Researcher: The site on this target, a DUF5655 domain-containing protein from the Terrabacteria group, mixes aromatic strand residues with polar loops. How can a nanobody cover those rings while satisfying the polar groups around them?

Target: MSNTNKMIGHFEDKPATQLFYEQVDDGVSHLPGGKKEVHAQASYAVKRKFLWMWAYEQTADGTLYLTVLLDEKWNHPQLHSITQVSANRWNHHVVIKDLESAQSEWLKELLQKGYLFAKK

Starting nanobody: QVQLVESGGGLVQAGGSLRLSCGASGTNFSLLAMGWYRQASGKQRELVASIDFDDDTIYADSVKGRFTISRDNAKNTVYLQMNSLKPEDTAVYYCKADNKVPPSSDVYWGQGTQVTVSS

The two are predicted to dock like this:
Amino acid sequence: MSNTNKMIGHFEDKPATQLFYEQVDDGVSHLPGGKKEVHAQASYAVKRKFLWMWAYEQTADGTLYLTVLLDEKWNHPQLHSITQVSANRWNHHVVIKDLESAQSEWLKELLQKGYLFAKK
Amino acid sequence: QVQLVESGGGLVQAGGSLRLSCGASGTNFSLLAMGWYRQASGKQRELVASIDFDDDTIYADSVKGRFTISRDNAKNTVYLQMNSLKPEDTAVYYCKADNKVPPSSDVYWGQGTQVTVSS
Repeated sequence: MSNTNKMIGHFEDKPATQLFYEQVDDGVSHLPGGKKEVHAQASYAVKRKFLWMWAYEQTADGTLYLTVLLDEKWNHPQLHSITQVSANRWNHHVVIKDLESAQSEWLKELLQKGYLFAKK
Repeated sequence: QVQLVESGGGLVQAGGSLRLSCGASGTNFSLLAMGWYRQASGKQRELVASIDFDDDTIYADSVKGRFTISRDNAKNTVYLQMNSLKPEDTAVYYCKADNKVPPSSDVYWGQGTQVTVSS
């Protein structure tokens, strides 16, 4: 049984969102040293957390929210926004509304940067 | 530390309109998911409309085509435009904010504003 059982309540009525989540999860869950926790968000860590994924209970199917924490500000037009959380830490907020975005090279680059940051 | 203040409720005749406002303070409003809920006397609180921080909306079936949720991030305010009001819309209307942007995972409610629709 996969880790998707921990997210069943979050995506029970959101099959498109669940598909996007599974695409991103497949890409990061096998990274060496990675640890996953599921609470209000699905979170991923190595030495520290770097990726969070969620949906809101009250929103429509077809939207996945995620945030990647980096020690640099990485500007990209597909980002929703960037929030500085401390002197050398920035949250990069992403809204995924289609499978192309969930599988995109720019998202893979962001996730890899997050993973390398989390290993430091 | 988010505080929500609703306004714009009141007494209105059936077929009329009202615009509710909910002002938010104490957080980055543009990253909140916002919603309007209502509770009629003796009933459970139910979702009326919601809007996420990417402006996607959802409406209860009973209000589709009559109510419109919108947000103004510059004013830290969410609105509910209620048109073609019916006596069945009579309730206390509550604003909700949902902050799941890490590290937060918090939900906030306003105190409510009464809407009364007379026939």

Modeller: All structures and binding outcomes here are predicted, not measured. Numbering runs sequentially along each chain, with no antibody scheme. Each round alters the reference, the best design so far.

Researcher: What does D52T/S105A do? In the binder, CDR2's Asp52 touches target Thr59 and hydrogen-bonds to target Tyr65, while CDR3's Ser105 grazes target Ala40 and Gln41.

Modeller: Predicted affinity is higher, so this becomes the reference. Thr52 keeps the bond and packs against target Tyr56 and Tyr65; Ala105 stays marginal. An uncharged side chain may suit those rings, though the substitutions aren't separated.

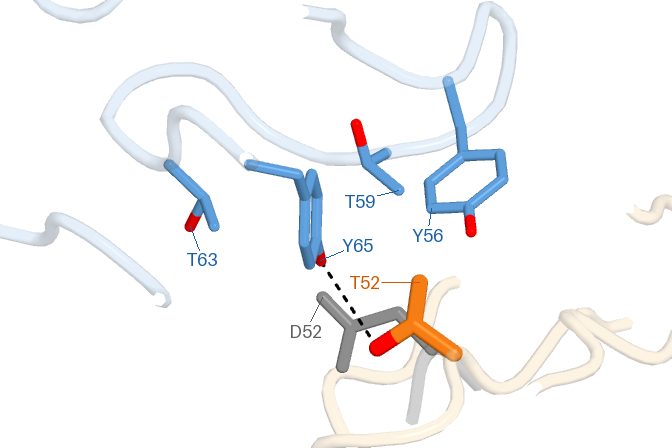
D52T near target Tyr56 and Tyr65, with the old side chain gray, the new orange and target residues blue. Each close-up shows one of several predicted models, with close polar atoms joined by dashes; the text follows the consensus of the predictions, so the two can differ.

Researcher: And D98I/A105K, in CDR3? Asp98 rests on target Tyr56.

Modeller: The modelled interaction gets weaker. Ile98 has no steady partner and Lys105 only brushes target His39. Binder Ser50 and Ser104 lose hydrogen bonds, which may outweigh new contacts elsewhere.

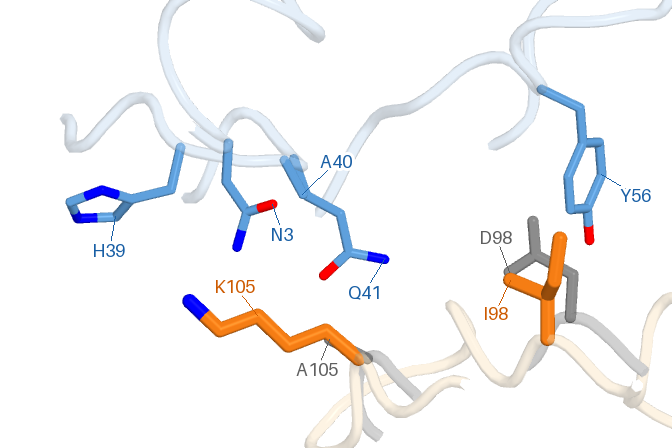
D98I/A105K with target His39, Gln41 and Tyr56.

Researcher: What about S104K/A105V? The backbone of Ser104 bonds to target Gln41.

Modeller: Predicted affinity is about unchanged, and the reference stays. Lys104 loses the bond and Val105 hardly reaches the target, suggesting that this stretch contributes little.

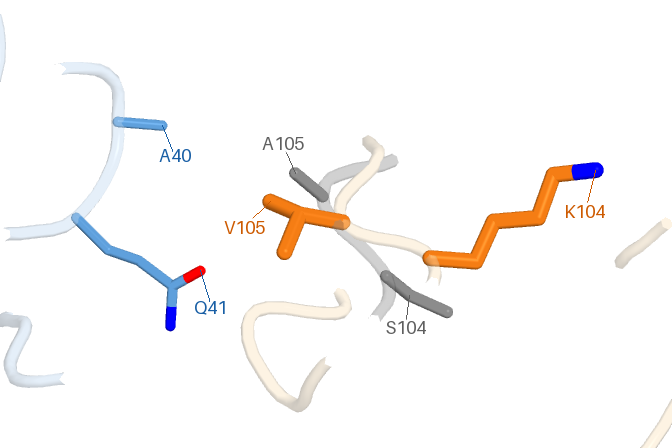
S104K/A105V beside target Ala40 and Gln41.

Researcher: K100V? CDR3's Lys100 lies against target Trp54 and Tyr56, its backbone bonded to target Gln41.

Modeller: It is predicted to bind far worse, with no reliable placement. Short, branched valine probably cannot replace lysine's long hydrocarbon stem along the rings.

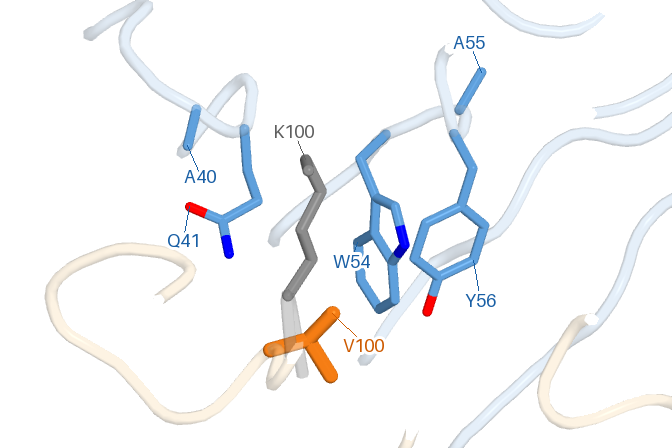
K100V laid onto the earlier design's pose, near target Trp54 and Tyr56.

Researcher: How about K100Q/P102V? Pro102 sits against target Trp52, Trp54 and Thr67, with a backbone bond to target Asn91.

Modeller: Predicted affinity is much lower, and the binding mode is uncertain. Losing proline could loosen the loop, but either substitution may be responsible.

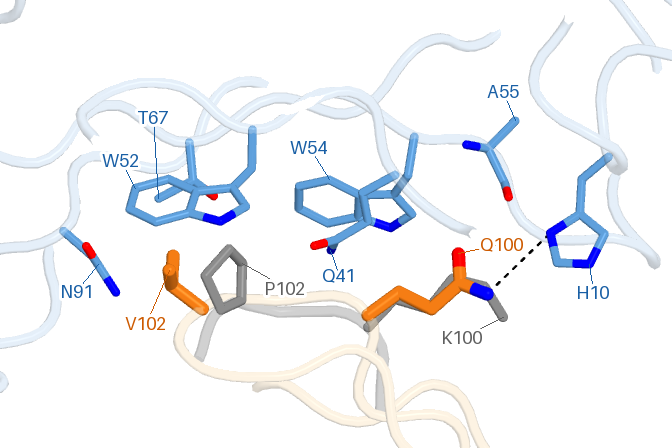
K100Q/P102V with target Trp52, Trp54 and Asn91.

Researcher: L31Y/D54A? CDR1's Leu31 touches target His93. CDR2's Asp54 bonds to target Tyr65, packs against it and Val95, and forms a salt bridge with target Lys97.

Modeller: This pair is predicted to bind worse. Tyr31 adds a hydrogen bond to target Thr83, but Ala54 makes little contact. Binder Asp56 takes over both polar partners, so the lost packing may be the cost, unless tyrosine is.

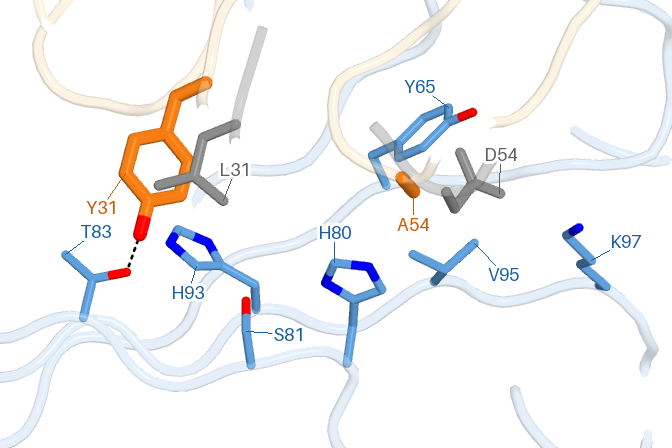
L31Y/D54A with target Tyr65, Thr83, His93 and Lys97.

Researcher: A33I/D56S? CDR1's Ala33 meets target Tyr56, while CDR2's Asp56 now only skims target Thr59, Ala60 and Thr63.

Modeller: The modelled interaction gets far weaker, without a dependable structure. Isoleucine might crowd the tyrosine, though the serine could also matter.

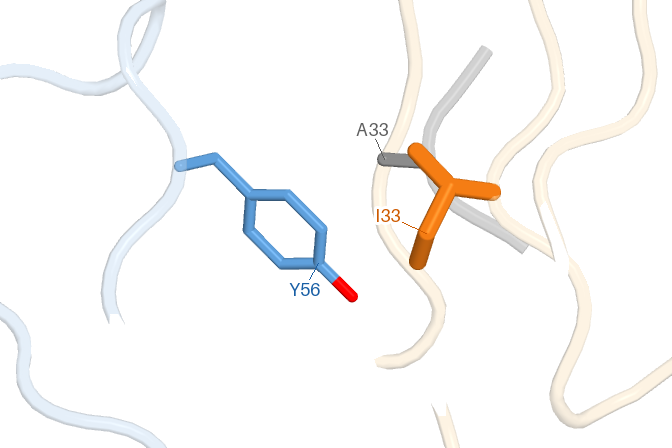
A33I beside target Tyr56.

Researcher: What if D54N removes the charge that pairs with target Lys97?

Modeller: Predicted affinity is higher, and Asn54 is carried forward. It retains the bond to target Tyr65 and the packing there and on Val95, while binder Asp56 pairs with Lys97. The amide seems to preserve aspartate's fit without putting two negative charges close together.

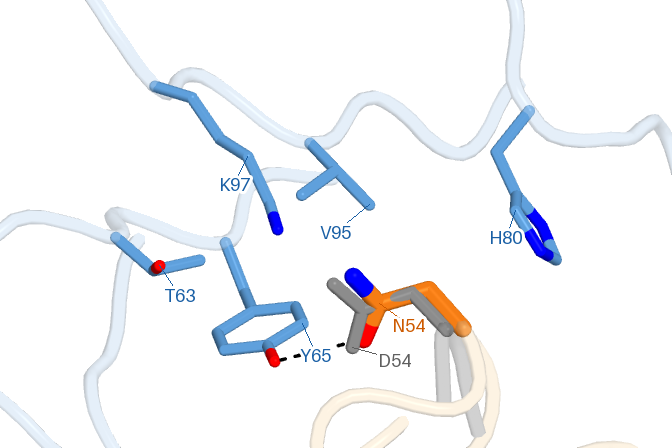
D54N with target Tyr65, Val95 and Lys97.

Researcher: How does K100V fare here, with Lys100 still on target Trp54 and Tyr56?

Modeller: Again it is predicted to bind far worse and finds no convincing position. The CDR2 change apparently cannot compensate.

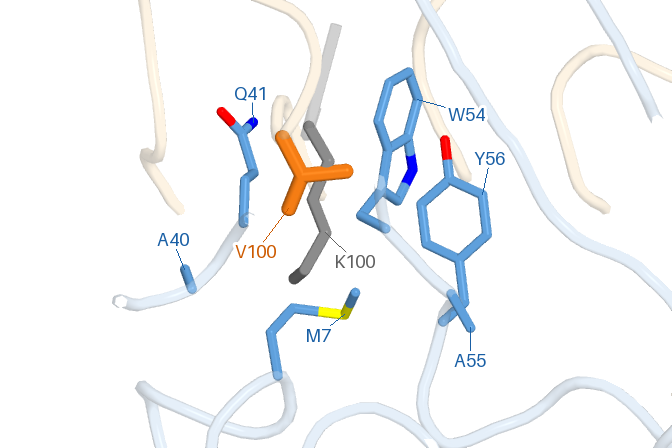
K100V with target Gln41, Trp54 and Tyr56.

Researcher: And K100V/S104T, where both original backbones bond to target Gln41?

Modeller: Predicted affinity is much lower. Val100 keeps its backbone bond and touches both rings, but Thr104 loses its bond, as does binder Pro102 with target Asn91. The loop may sit less well.

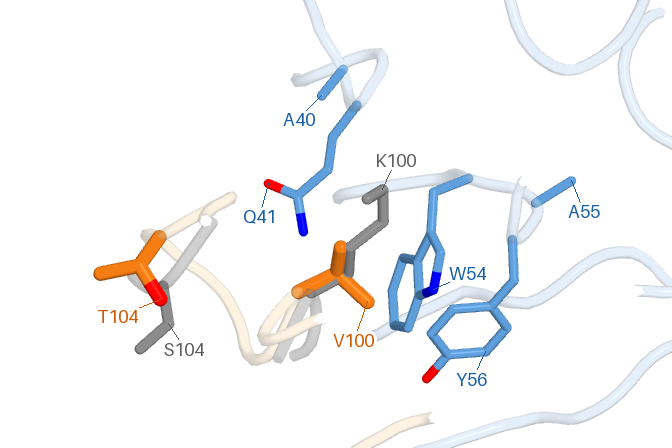
K100V/S104T near target Gln41, Trp54 and Tyr56.

Researcher: N99L/K100V? Asn99, beside that ring-packing lysine, has no steady target contact.

Modeller: The modelled interaction is far weaker, with no trustworthy arrangement. Valine alone could account for that, so we learn little about leucine.

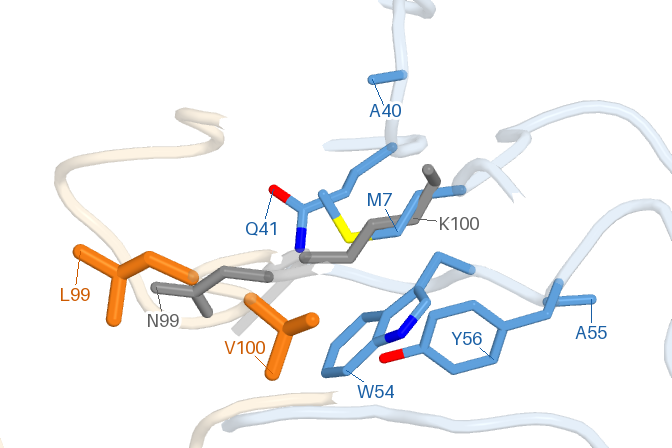
N99L/K100V near target Trp54 and Tyr56.

Researcher: D98Y/K100M? Both original residues lean on target Tyr56.

Modeller: Predicted affinity holds about level, leaving the reference in place. Tyr98 stays on that ring. Met100 keeps the backbone bond and packs against target Ala40, Gln41, Trp54 and Tyr56. This suggests that a long, unbranched chain matters more than charge, although Tyr98 could be compensating.

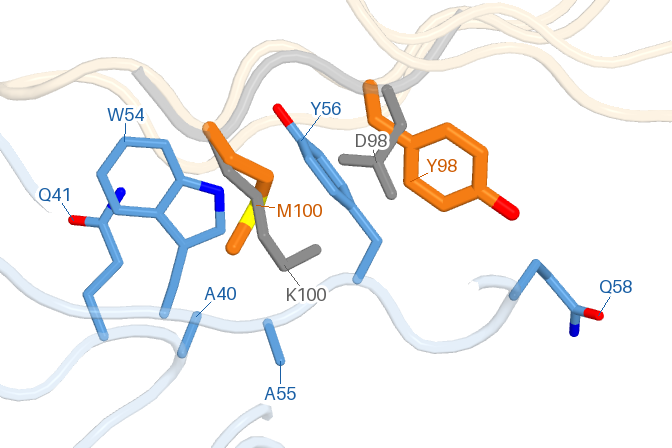
D98Y/K100M with target Ala40, Gln41, Trp54 and Tyr56.

Researcher: L31N/D98E? Leu31 now just grazes target Ser81, Thr83 and His93, and Asp98 touches target Tyr56.

Modeller: It is predicted to bind worse. Glu98 keeps its ring contact, and Asn31 barely reaches the same tyrosine. Binder Ser50 loses its bond to the backbone of target Gln58, a possible cause also seen with D98I/A105K.

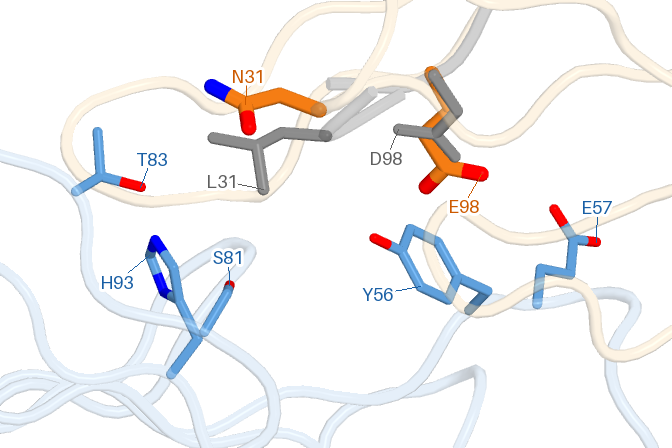
L31N/D98E with target Tyr56, Thr83 and His93.

Researcher: V107T? This CDR3 valine has no regular target partner.

Modeller: Predicted affinity is lower. Threonine has no partner either, so the contacts don't explain it.

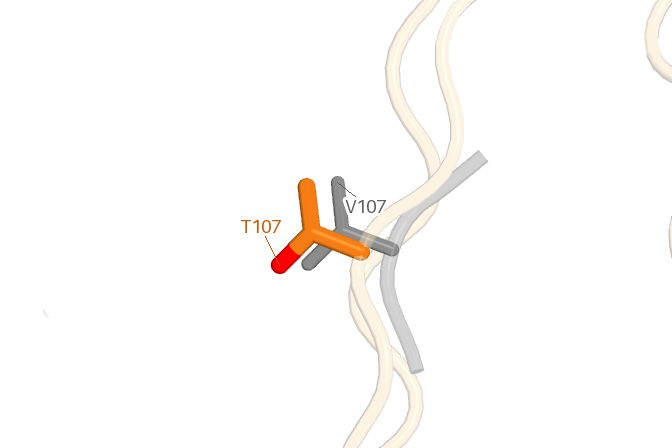
V107T, with no target residue close enough to draw.

Researcher: What does S104T do alone, given serine's backbone bond to target Gln41?

Modeller: The modelled interaction is about as strong, and the reference stands. The bond disappears, so it looks dispensable, pointing to valine as the problem in K100V/S104T.

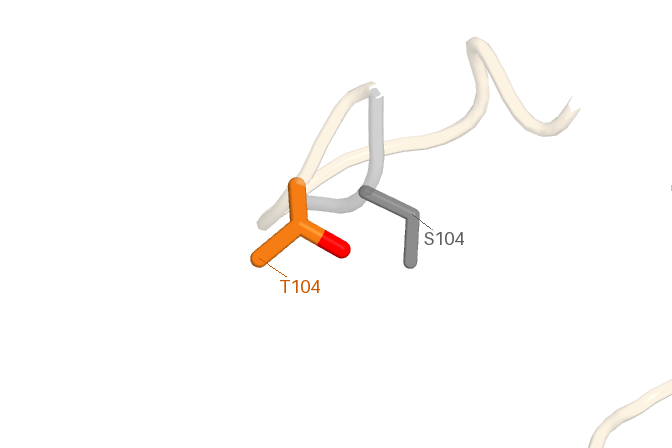
S104T, with no target residue within drawing range.

Researcher: K100Y/P102D? Both original residues cover target Trp54.

Modeller: Predicted affinity is far lower, and no pose is credible. Aspartate would put charge against tryptophans, and tyrosine may be too bulky; their effects can't be separated.

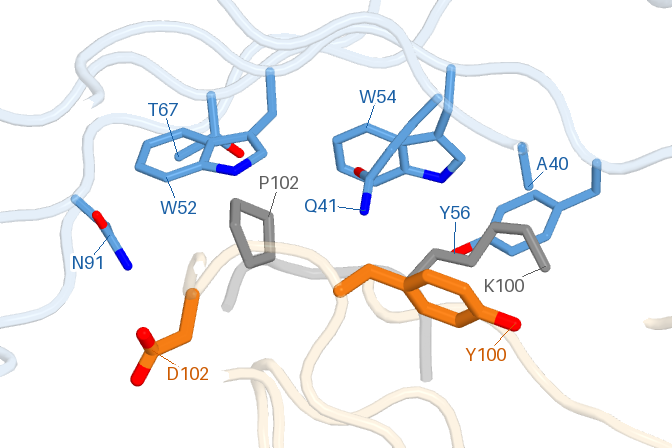
K100Y/P102D with target Trp52, Trp54 and Tyr56.

Researcher: I58L/D106Y? CDR2's Ile58 touches target Thr59 and Ala60, while CDR3's Asp106 has no steady contact.

Modeller: The modelled interaction gets much stronger, making this the reference. Leu58 packs against target Gln58 and Thr59. Binder Asp56 bonds to target Thr63, and binder Lys100 adds packing on target Ala40 and Gln41, though binder Ser104 loses its bond. Leucine may fit the target loop better, or Tyr106, still without a partner, may act indirectly.

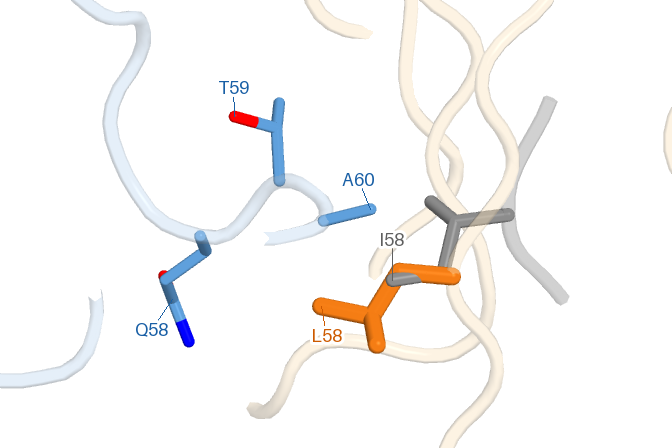
I58L beside target Gln58, Thr59 and Ala60.

Researcher: And K100V, now that lysine spans target Ala40, Gln41, Trp54 and Tyr56?

Modeller: It is predicted to bind far worse. Val100 retains the backbone bond and ring contacts but not the packing on Ala40 and Gln41, consistent with insufficient reach.

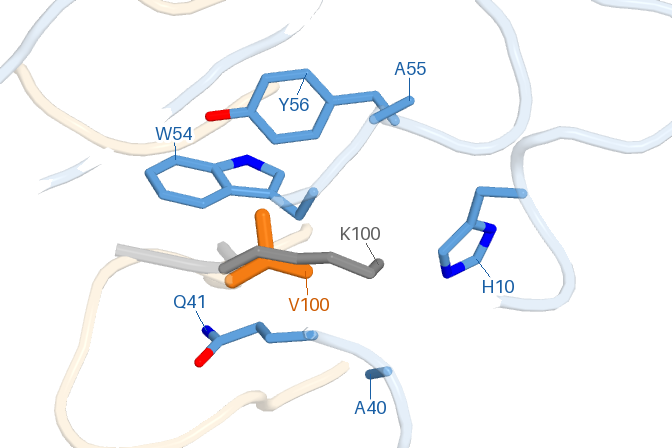
K100V with target Ala40, Gln41, Trp54 and Tyr56.

Researcher: L58K/K100V, which also replaces the leucine against target Gln58 and Thr59?

Modeller: Predicted affinity is much lower, with the placement unresolved. Valine is probably enough to explain this, leaving Lys58's effect unknown.

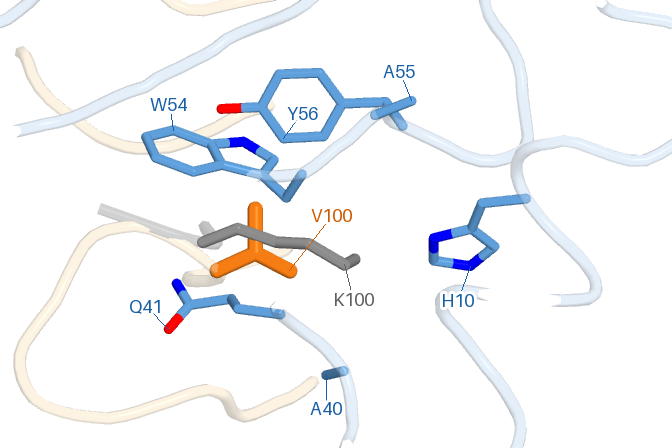
K100V near target Ala40, Trp54 and Tyr56.

Researcher: Which design comes out best?

Modeller: The one carrying D52T/D54N/I58L/S105A/D106Y. It is predicted to bind far better than the start, with a confidently modelled interface.

Final nanobody: QVQLVESGGGLVQAGGSLRLSCGASGTNFSLLAMGWYRQASGKQRELVASITFNDDTLYADSVKGRFTISRDNAKNTVYLQMNSLKPEDTAVYYCKADNKVPPSAYVYWGQGTQVTVSS

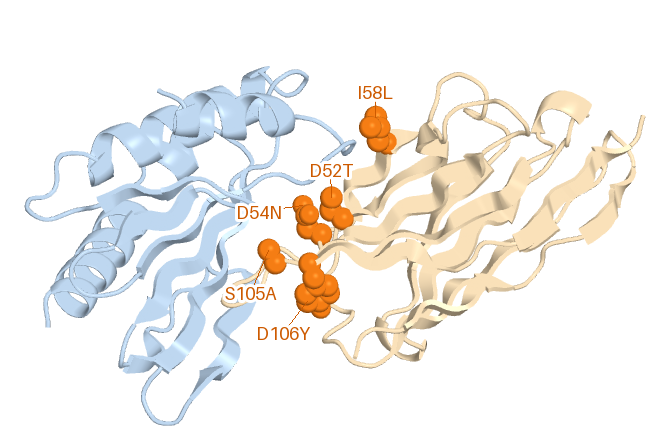
The final complex, target pale blue and binder pale orange, with side chains that differ from the start as orange spheres.

Researcher: So what does this target want?

Modeller: The predictions favor a long, unbranched side chain at binder position 100, lysine or perhaps methionine, across target Trp54 and Tyr56. Beside it, binder Val101 and Pro102 cover the target's tryptophans.

In CDR2, they favor neutral hydrogen-bonding residues, Thr52 and Asn54, at target Tyr65, with binder Asp56 answering target Lys97. Binder Phe53, never varied, packs against target Tyr56, Tyr65, His80 and Val95. Binder Leu58 and Ser50, with framework Tyr37 and Leu47, hold the target loop around Gln58. Keep Leu58 and Tyr106 together, since their predicted benefit comes as a pair.

On the binder, the predictions argue most clearly against valine at 100, and also against threonine at 107. Replacing Pro102 or enlarging Ala33 looks risky, though the evidence comes only from paired substitutions.